Nanobody substitutions against a plasmid stabilization protein

The target is a plasmid stabilization protein from unclassified Opitutaceae.

Target sequence: MPPGYDFSLSSKAIRSLLGASTRWRRMTMDAIEQLAGNPFAEADLKESSSEGRTYPVVVRENIIITYWVDHGARIVHVMLIEFVKD

Starting nanobody, numbered sequentially along the chain: QVQLQESGGGSVQAGGSLRLSCVASGSISSIDNMDWYRQAPGKQRELVAGIFSNGKTFYGDFVKGRFTISRDNAKNTVYLQMDSLKPEDTAVYYCAARVILPGGGAVRYWGHGTQVTVSS

Structure prediction before any mutation:
């Protein structure tokens, strides 16, 4: 069985999930578990922080997940979850 | 709610310049940063440039000093000055804004895009 990683959620990510519909919350959790189960997969794009660090980003429908992978701890750290609004 | 309107796109010959504008309206005081992305047919949307509320800017690697992002706070407008344009820069350019809500959640708004076409 290939080893998966654990995941963590920042306080901002948690607040996004708490404000989401049941459907979007479920989809977001599924995406996070897929990221943790495949921590070496290539991300869809990258984002920069105001401190100049670059983070991988995955996009699933209207959900944007910004994260980084701590290979030493075997944790996928979810920093930000954004929902796309029209 | 935030609304974004891009303008300034068009056709130009290689080596030319264009200036894109993105006007933000609505609940703009909560905007954390504004970005430009681009998407060519059949390709994924890619980051071009961004500017944070503290004024710090960043650029995608392909920009190589050719583009400059700036803002005019009085007009709630972000600009992308594009110089030394190449045919590879042909794409739809989208303005995006990240908003941090009072409860701490995050939302991204996208504009409708403006076409930039660079002919050789």
């Amino acid at each position: 069985m290939p080893p998966g990683y654990d995941f963590s959620l920042s306080s901002k990510a948690i607040r996004s999930l708490l404000g989401a519909s049941t459907r979007w919350r479920r989809m977001t959790m599924d995406a996070i578990e897929q990221l943790a189960g495949n921590p070496f997969a290539e991300a869809d794009l990258k984002e920069s922080s105001s401190e100049g660090r670059t983070y991988p980003v995955v996009v699933r429908e209207n959900i944007i997940i910004t994260y980084w992978v701590d290979h030493g701890a075997r944790i996928v750290h979810v920093m930000l979850i954004e929902f796309v609004k029209d | 709610q935030v609304q974004l309107q891009e303008s300034g796109g068009g056709s130009v010959q290689a080596g030319g310049s264009l200036r894109l504008s993105c006007v933000a309206s609505g609940s703009i005081s909560s905007i954390d940063n504004m970005d430009w992305y681009r998407q060519a047919p059949g390709k994924q949307r890619e980051l071009v440039a961004g500017i944070f509320s503290n004024g710090k800017t960043f650029y995608g690697d392909f920009v190589k000093g050719r583009f400059t992002i700036s803002r005019d706070n009085a007009k709630n407008t972000v600009y992308l000055q594009m110089d030394s344009l190449k045919p590879e820069d042909t794409a739809v350019y989208y303005c995006a804004a990240r908003v941090i809500l009072p409860g701490g959640g995050a939302v991204r708004y996208w504009g409708h895009g403006t076409q930039v076409t660079v002919s050789s």

However plausible they look, the structures and binding effects here are all computed, not measured.

Trial 1 makes N54→T/R108→N in the starting nanobody, and predicted affinity is far lower. N54 has no stable contact, but R108 in CDR3 forms salt bridges with target E47 and E82, lies against I64, and shares backbone hydrogen bonds with F83 and K85. Asparagine lacks arginine's charge and reach, which is the likelier cause, although the variant cannot be placed reliably.

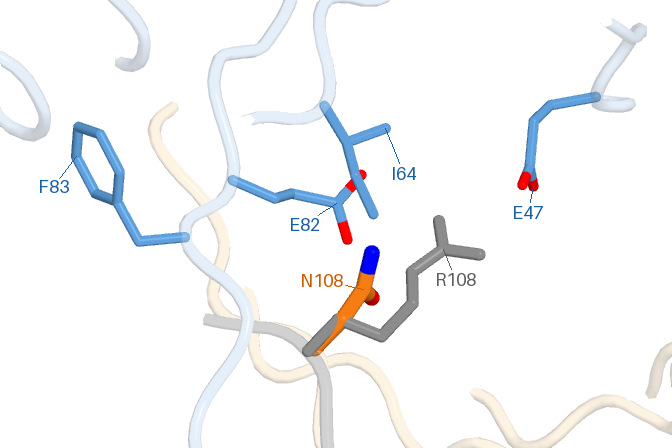
R108→N is overlaid on the earlier pose, with the old side chain gray, the new one orange, and target E47, I64, E82 and F83 blue. Here and below, any dashes link polar atoms that lie close in one sampled model; the text follows the consensus of the predictions, so the two can differ.

Trial 2, G105→Y/V107→A, gives much lower predicted affinity. In CDR3, G105 grazes target R15 and S16, while V107 rests on target K85. Alanine may give up that packing and tyrosine may crowd the loop, but the new binding geometry is uncertain.

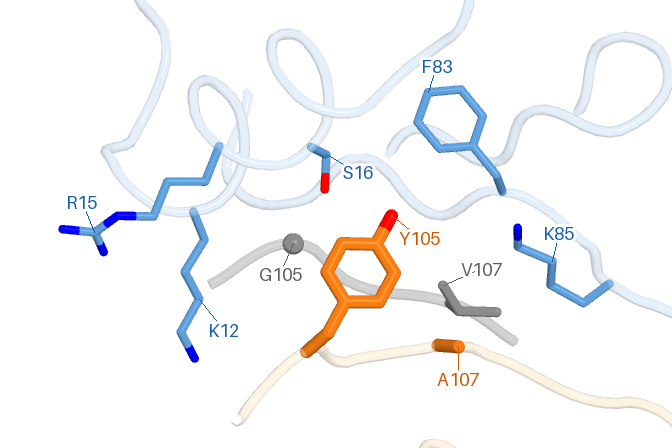
G105→Y/V107→A is overlaid on the earlier pose beside target K12, R15, S16, F83 and K85.

With F52→L/A106→H in trial 3, predicted affinity is lower. The F52 ring in CDR2 covers target S49 and S50, and the backbone of binder A106 hydrogen-bonds to target S16 and F83. No dependable model shows which contacts suffer.

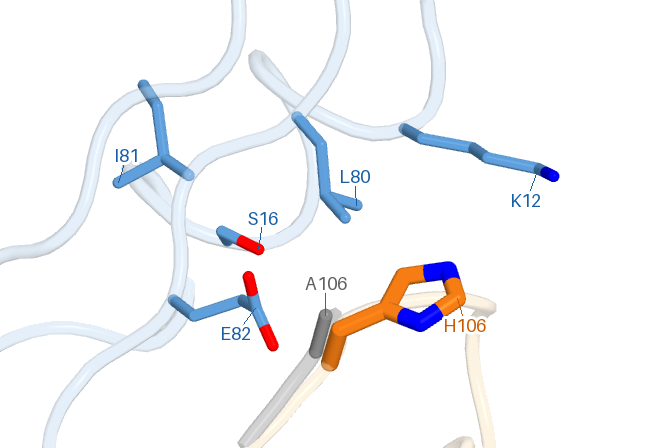
A106→H is shown with target K12, S16, L80, I81 and E82.

Trial 4 tests F52→Q/V107→Y and leaves predicted affinity about unchanged. Q52 only brushes target S50, losing the ring's packing, while Y107 keeps the contact with target K85 and adds F83. A loss and a gain may cancel. The starting design remains the running best.

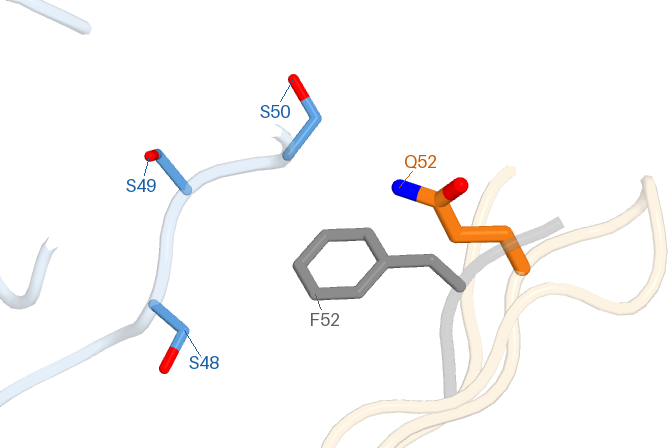
F52→Q appears beside target S48, S49 and S50.

For G103→K/A106→Y in trial 5, predicted affinity is lower. G103 originally just reaches target R15, and A106 binds through its backbone. Both substitutions add bulk to CDR3, and lysine could be repelled by R15, but without a reliable placement the cause stays open.

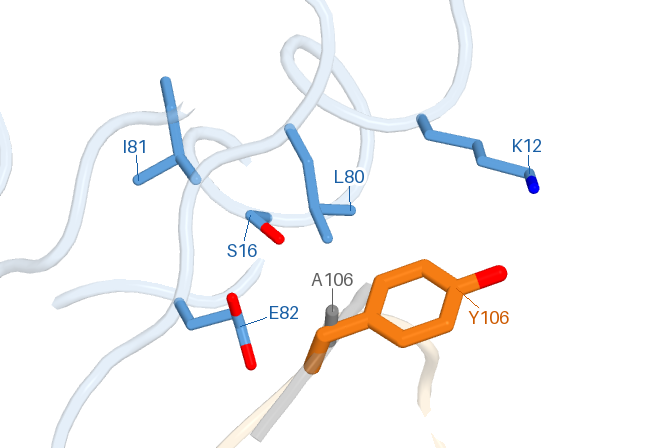
A106→Y is drawn among target K12, S16, L80, I81 and E82.

Trial 6 introduces G105→V/V107→Y, and predicted affinity is higher. Where glycine only skimmed target R15 and S16, V105 sits against G19 and F83. Y107 again extends its position's contact from target K85 to F83. Added nonpolar packing around the F83 ring plausibly explains the gain, though neither substitution is tested alone. Both carry forward in the new running best.

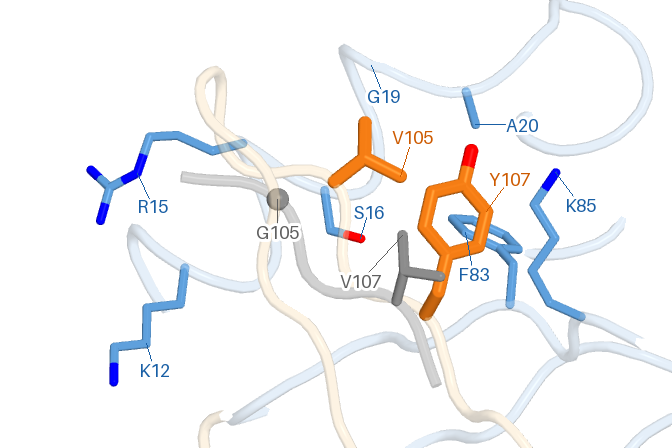
G105→V/V107→Y is shown with target K12, R15, S16, G19, A20, F83 and K85.

In trial 7, F58→Y/R108→N leaves predicted affinity far lower than that of the running best. F58 in CDR2 had rested on target S48, and R108 had paired with target E47 and E82. The variant has no trustworthy pose, but as in trial 1, removing the positive charge is the natural suspect.

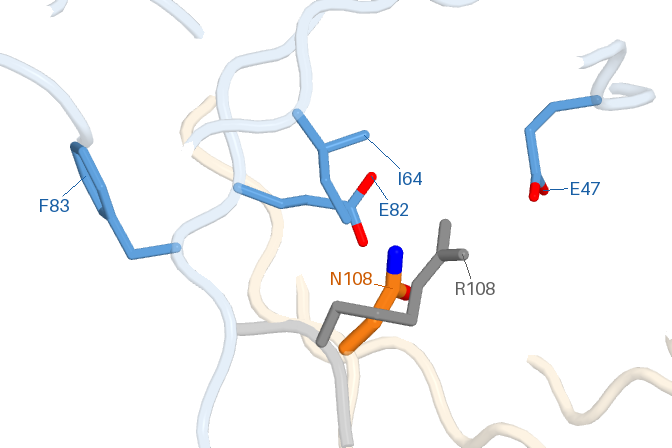
R108→N is superimposed on the earlier pose near target E47, I64, E82 and F83.

Trial 8 combines N33→H/G104→Y, for much lower predicted affinity. N33 in CDR1 makes only glancing contact with target E47, as G104 does with target K12, R15 and S16. These slight contacts do not explain the loss, and the new ones are uncertain. The loop may need glycine's backbone freedom.

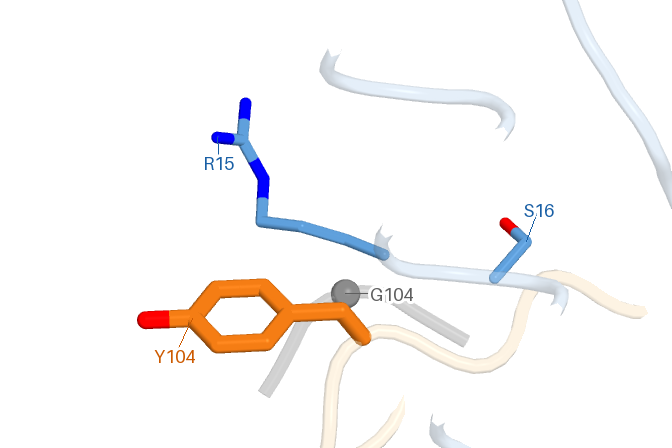
G104→Y appears next to target R15 and S16.

After F52→R/Y107→S in trial 9, predicted affinity is far lower. In the running best, F52 spans target S48 to S50 and Y107 lies on target F83 and K85. Removing both rings probably weakens two separate patches, though the variant cannot be positioned with confidence.

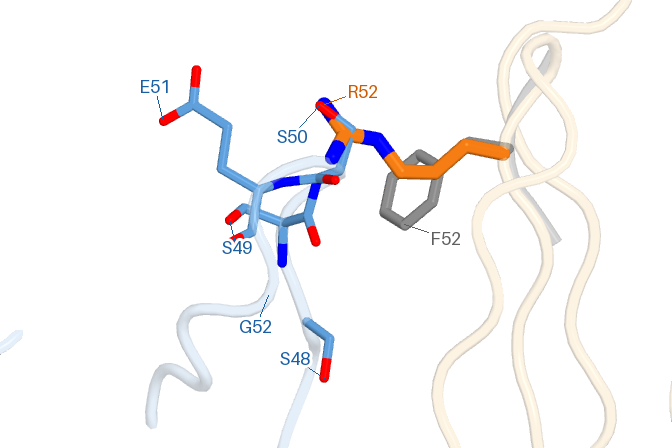
F52→R is laid onto the earlier pose along target S48 to G52.

Trial 10 makes R98→K/R108→G, and predicted affinity is much lower. Both CDR3 arginines form salt bridges with target E47 and E82 in the running best. Lysine keeps the charge but offers fewer hydrogen bonds, and glycine has no side chain. The acidic patch is presumably less well matched, although no reliable structure emerges.

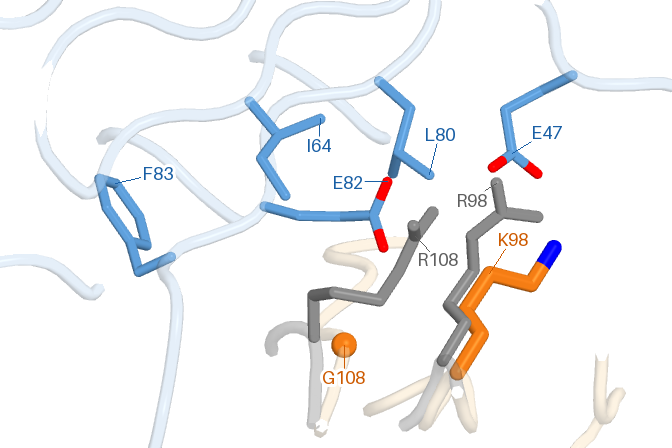
R98→K/R108→G is overlaid on the earlier pose with target E47, I64, L80, E82 and F83.

Y107→N/Y109→Q, in trial 11, yields far lower predicted affinity. Both tyrosines lean on target K85, and Y107 also meets F83. The new contacts are unresolved, but small polar amides are likely poor replacements for rings lying against a phenylalanine and a lysine's hydrocarbon chain.

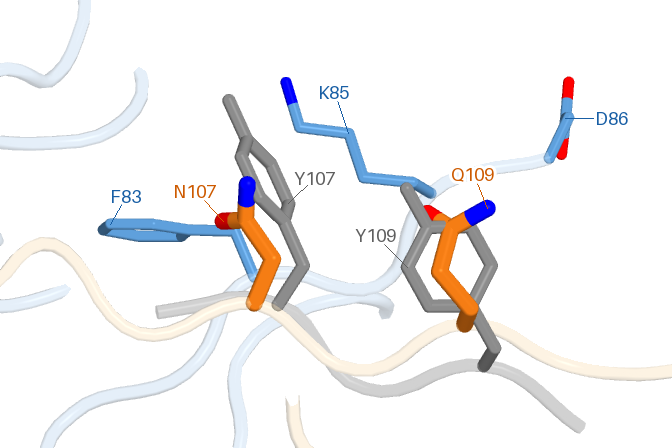
Y107→N/Y109→Q is drawn with target F83, K85 and D86.

Trial 12 tests G104→Y/Y109→P, and predicted affinity is again much lower. Tyrosine replaces a glycine close to the target helix, while proline removes the Y109 ring from target K85. Proline could also distort the backbone pairing of neighbouring R108. With the pose uncertain, either substitution could be responsible.

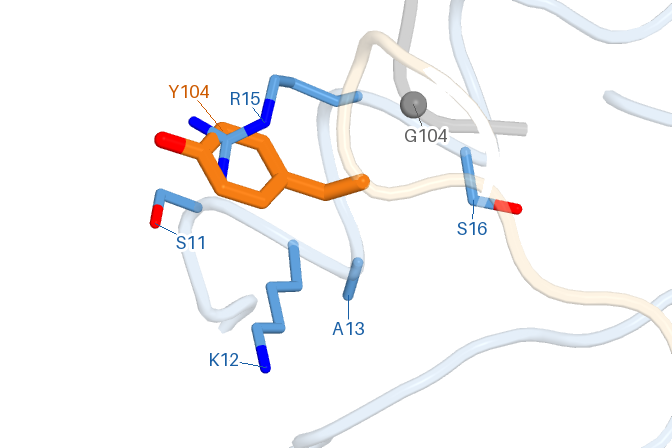
G104→Y is superimposed on the earlier pose beside target S11, K12, A13, R15 and S16.

With D35→S/F58→S in trial 13, predicted affinity is far higher. D35 in CDR1 held a negative charge near target E47, whereas neutral S35 makes no lasting contact. S58 hydrogen-bonds to target S48, which phenylalanine only rested against. In the framework, Y37 gains a hydrogen bond to the target K46 backbone, and L47 settles onto target S48. Relieved repulsion and a closer polar fit may both contribute. This becomes the running best, with both serines carried forward.

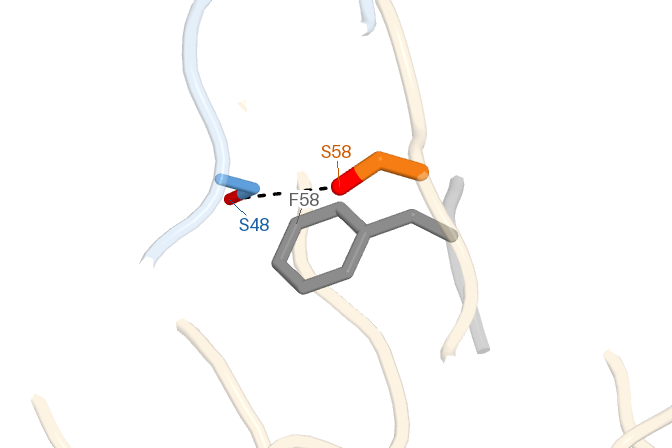
F58→S is shown beside target S48.

Trial 14, F52→L/G104→A, gives much lower predicted affinity. L52 touches only target S50, where the ring also covered S48 and S49. G104 in the running best has a backbone hydrogen bond with target S16, which A104 trades for contact with R15. Binder R98 also loses its salt bridges to target E47 and E82, suggesting that modest substitutions can disturb the wider interface.

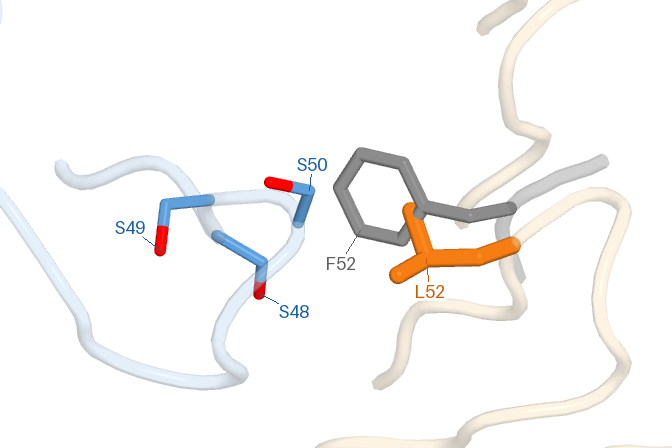
F52→L appears with target S48, S49 and S50.

For A106→Y/R108→G in trial 15, predicted affinity is far lower. Y106 keeps its backbone hydrogen bonds and adds contact with target K12 and L80, so a large residue can fit here. G108 retains the backbone pairing but loses the salt bridges to target E47 and E82 and the packing against I64 and E82. Binder Y37 also loses its hydrogen bonds, and F52 leaves target S48. The missing arginine side chain probably outweighs any added packing.

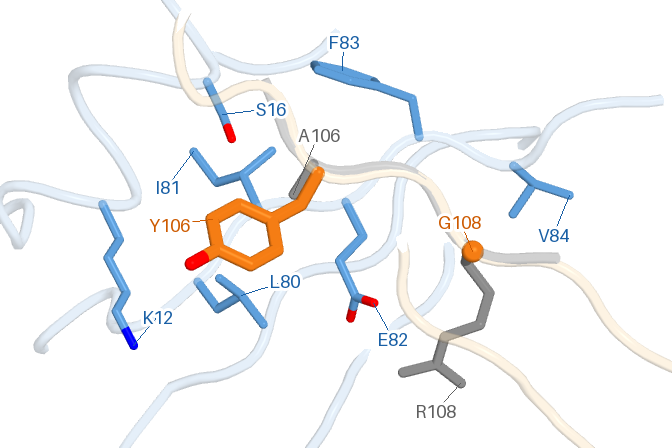
A106→Y/R108→G is drawn with target K12, S16 and L80 to V84.

Trial 16 introduces K56→Y/S58→R, and predicted affinity is much lower. In CDR2, Y56 preserves contact with target S50 and adds a hydrogen bond to its backbone. R58 lies against target S48 and bonds to its backbone, replacing serine's hydrogen bond. These contacts do not obviously explain the drop. Binder Y37 loses its bond to target K46, so the larger residues may shift the framework.

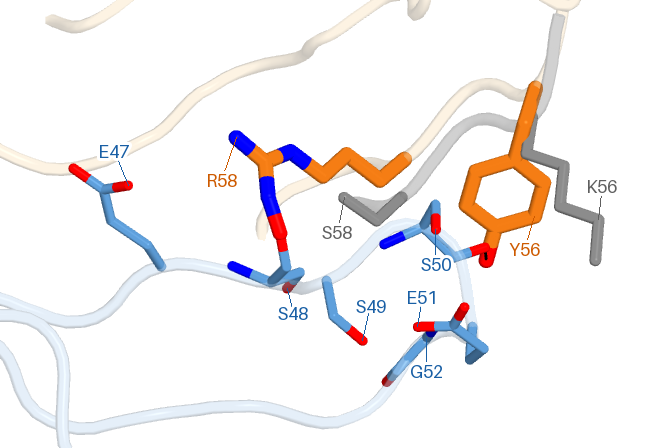
K56→Y/S58→R is shown along target E47 to G52.

The best design overall comes from trial 13 and carries D35→S/F58→S/G105→V/V107→Y. Its predicted affinity is far higher than that of the start, and its interface is modelled with confidence.

Final sequence: QVQLQESGGGSVQAGGSLRLSCVASGSISSIDNMSWYRQAPGKQRELVAGIFSNGKTSYGDFVKGRFTISRDNAKNTVYLQMDSLKPEDTAVYYCAARVILPGGVAYRYWGHGTQVTVSS

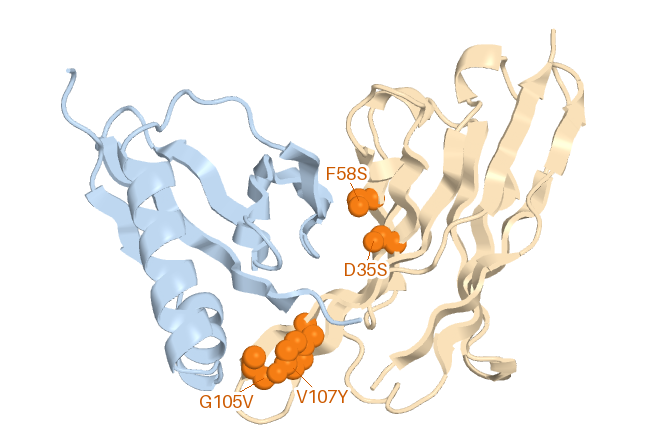
The final complex shows the target in pale blue and the binder in pale orange, with side chains that differ from the start as orange spheres.

Against this target, the predictions favor a CDR3 whose backbone at A106 and R108 pairs with target F83 and K85, with arginines at 98 and 108 meeting target E47 and E82. Around target F83 and K85 they favor a compact nonpolar residue at binder position 105 and aromatic rings at 107 and 109, while glycine at 104 suits the helix near target S16. Outside CDR3, the favored binder has a neutral residue at 35, a small hydrogen-bonding residue at 58 and phenylalanine at 52 over target S48 to S50, although Q52 is tolerated when Y107 arrives with it. Framework Y37, Q44 and L47 complete the interface along target D44 to S48.

The predictions argue against replacing R108, placing negative charge near target E47, removing the rings at binder positions 107 and 109, or enlarging 58 and 104. Extra bulk at 106 shows no benefit. Because every trial pairs its substitutions, each of these single-position preferences is an inference.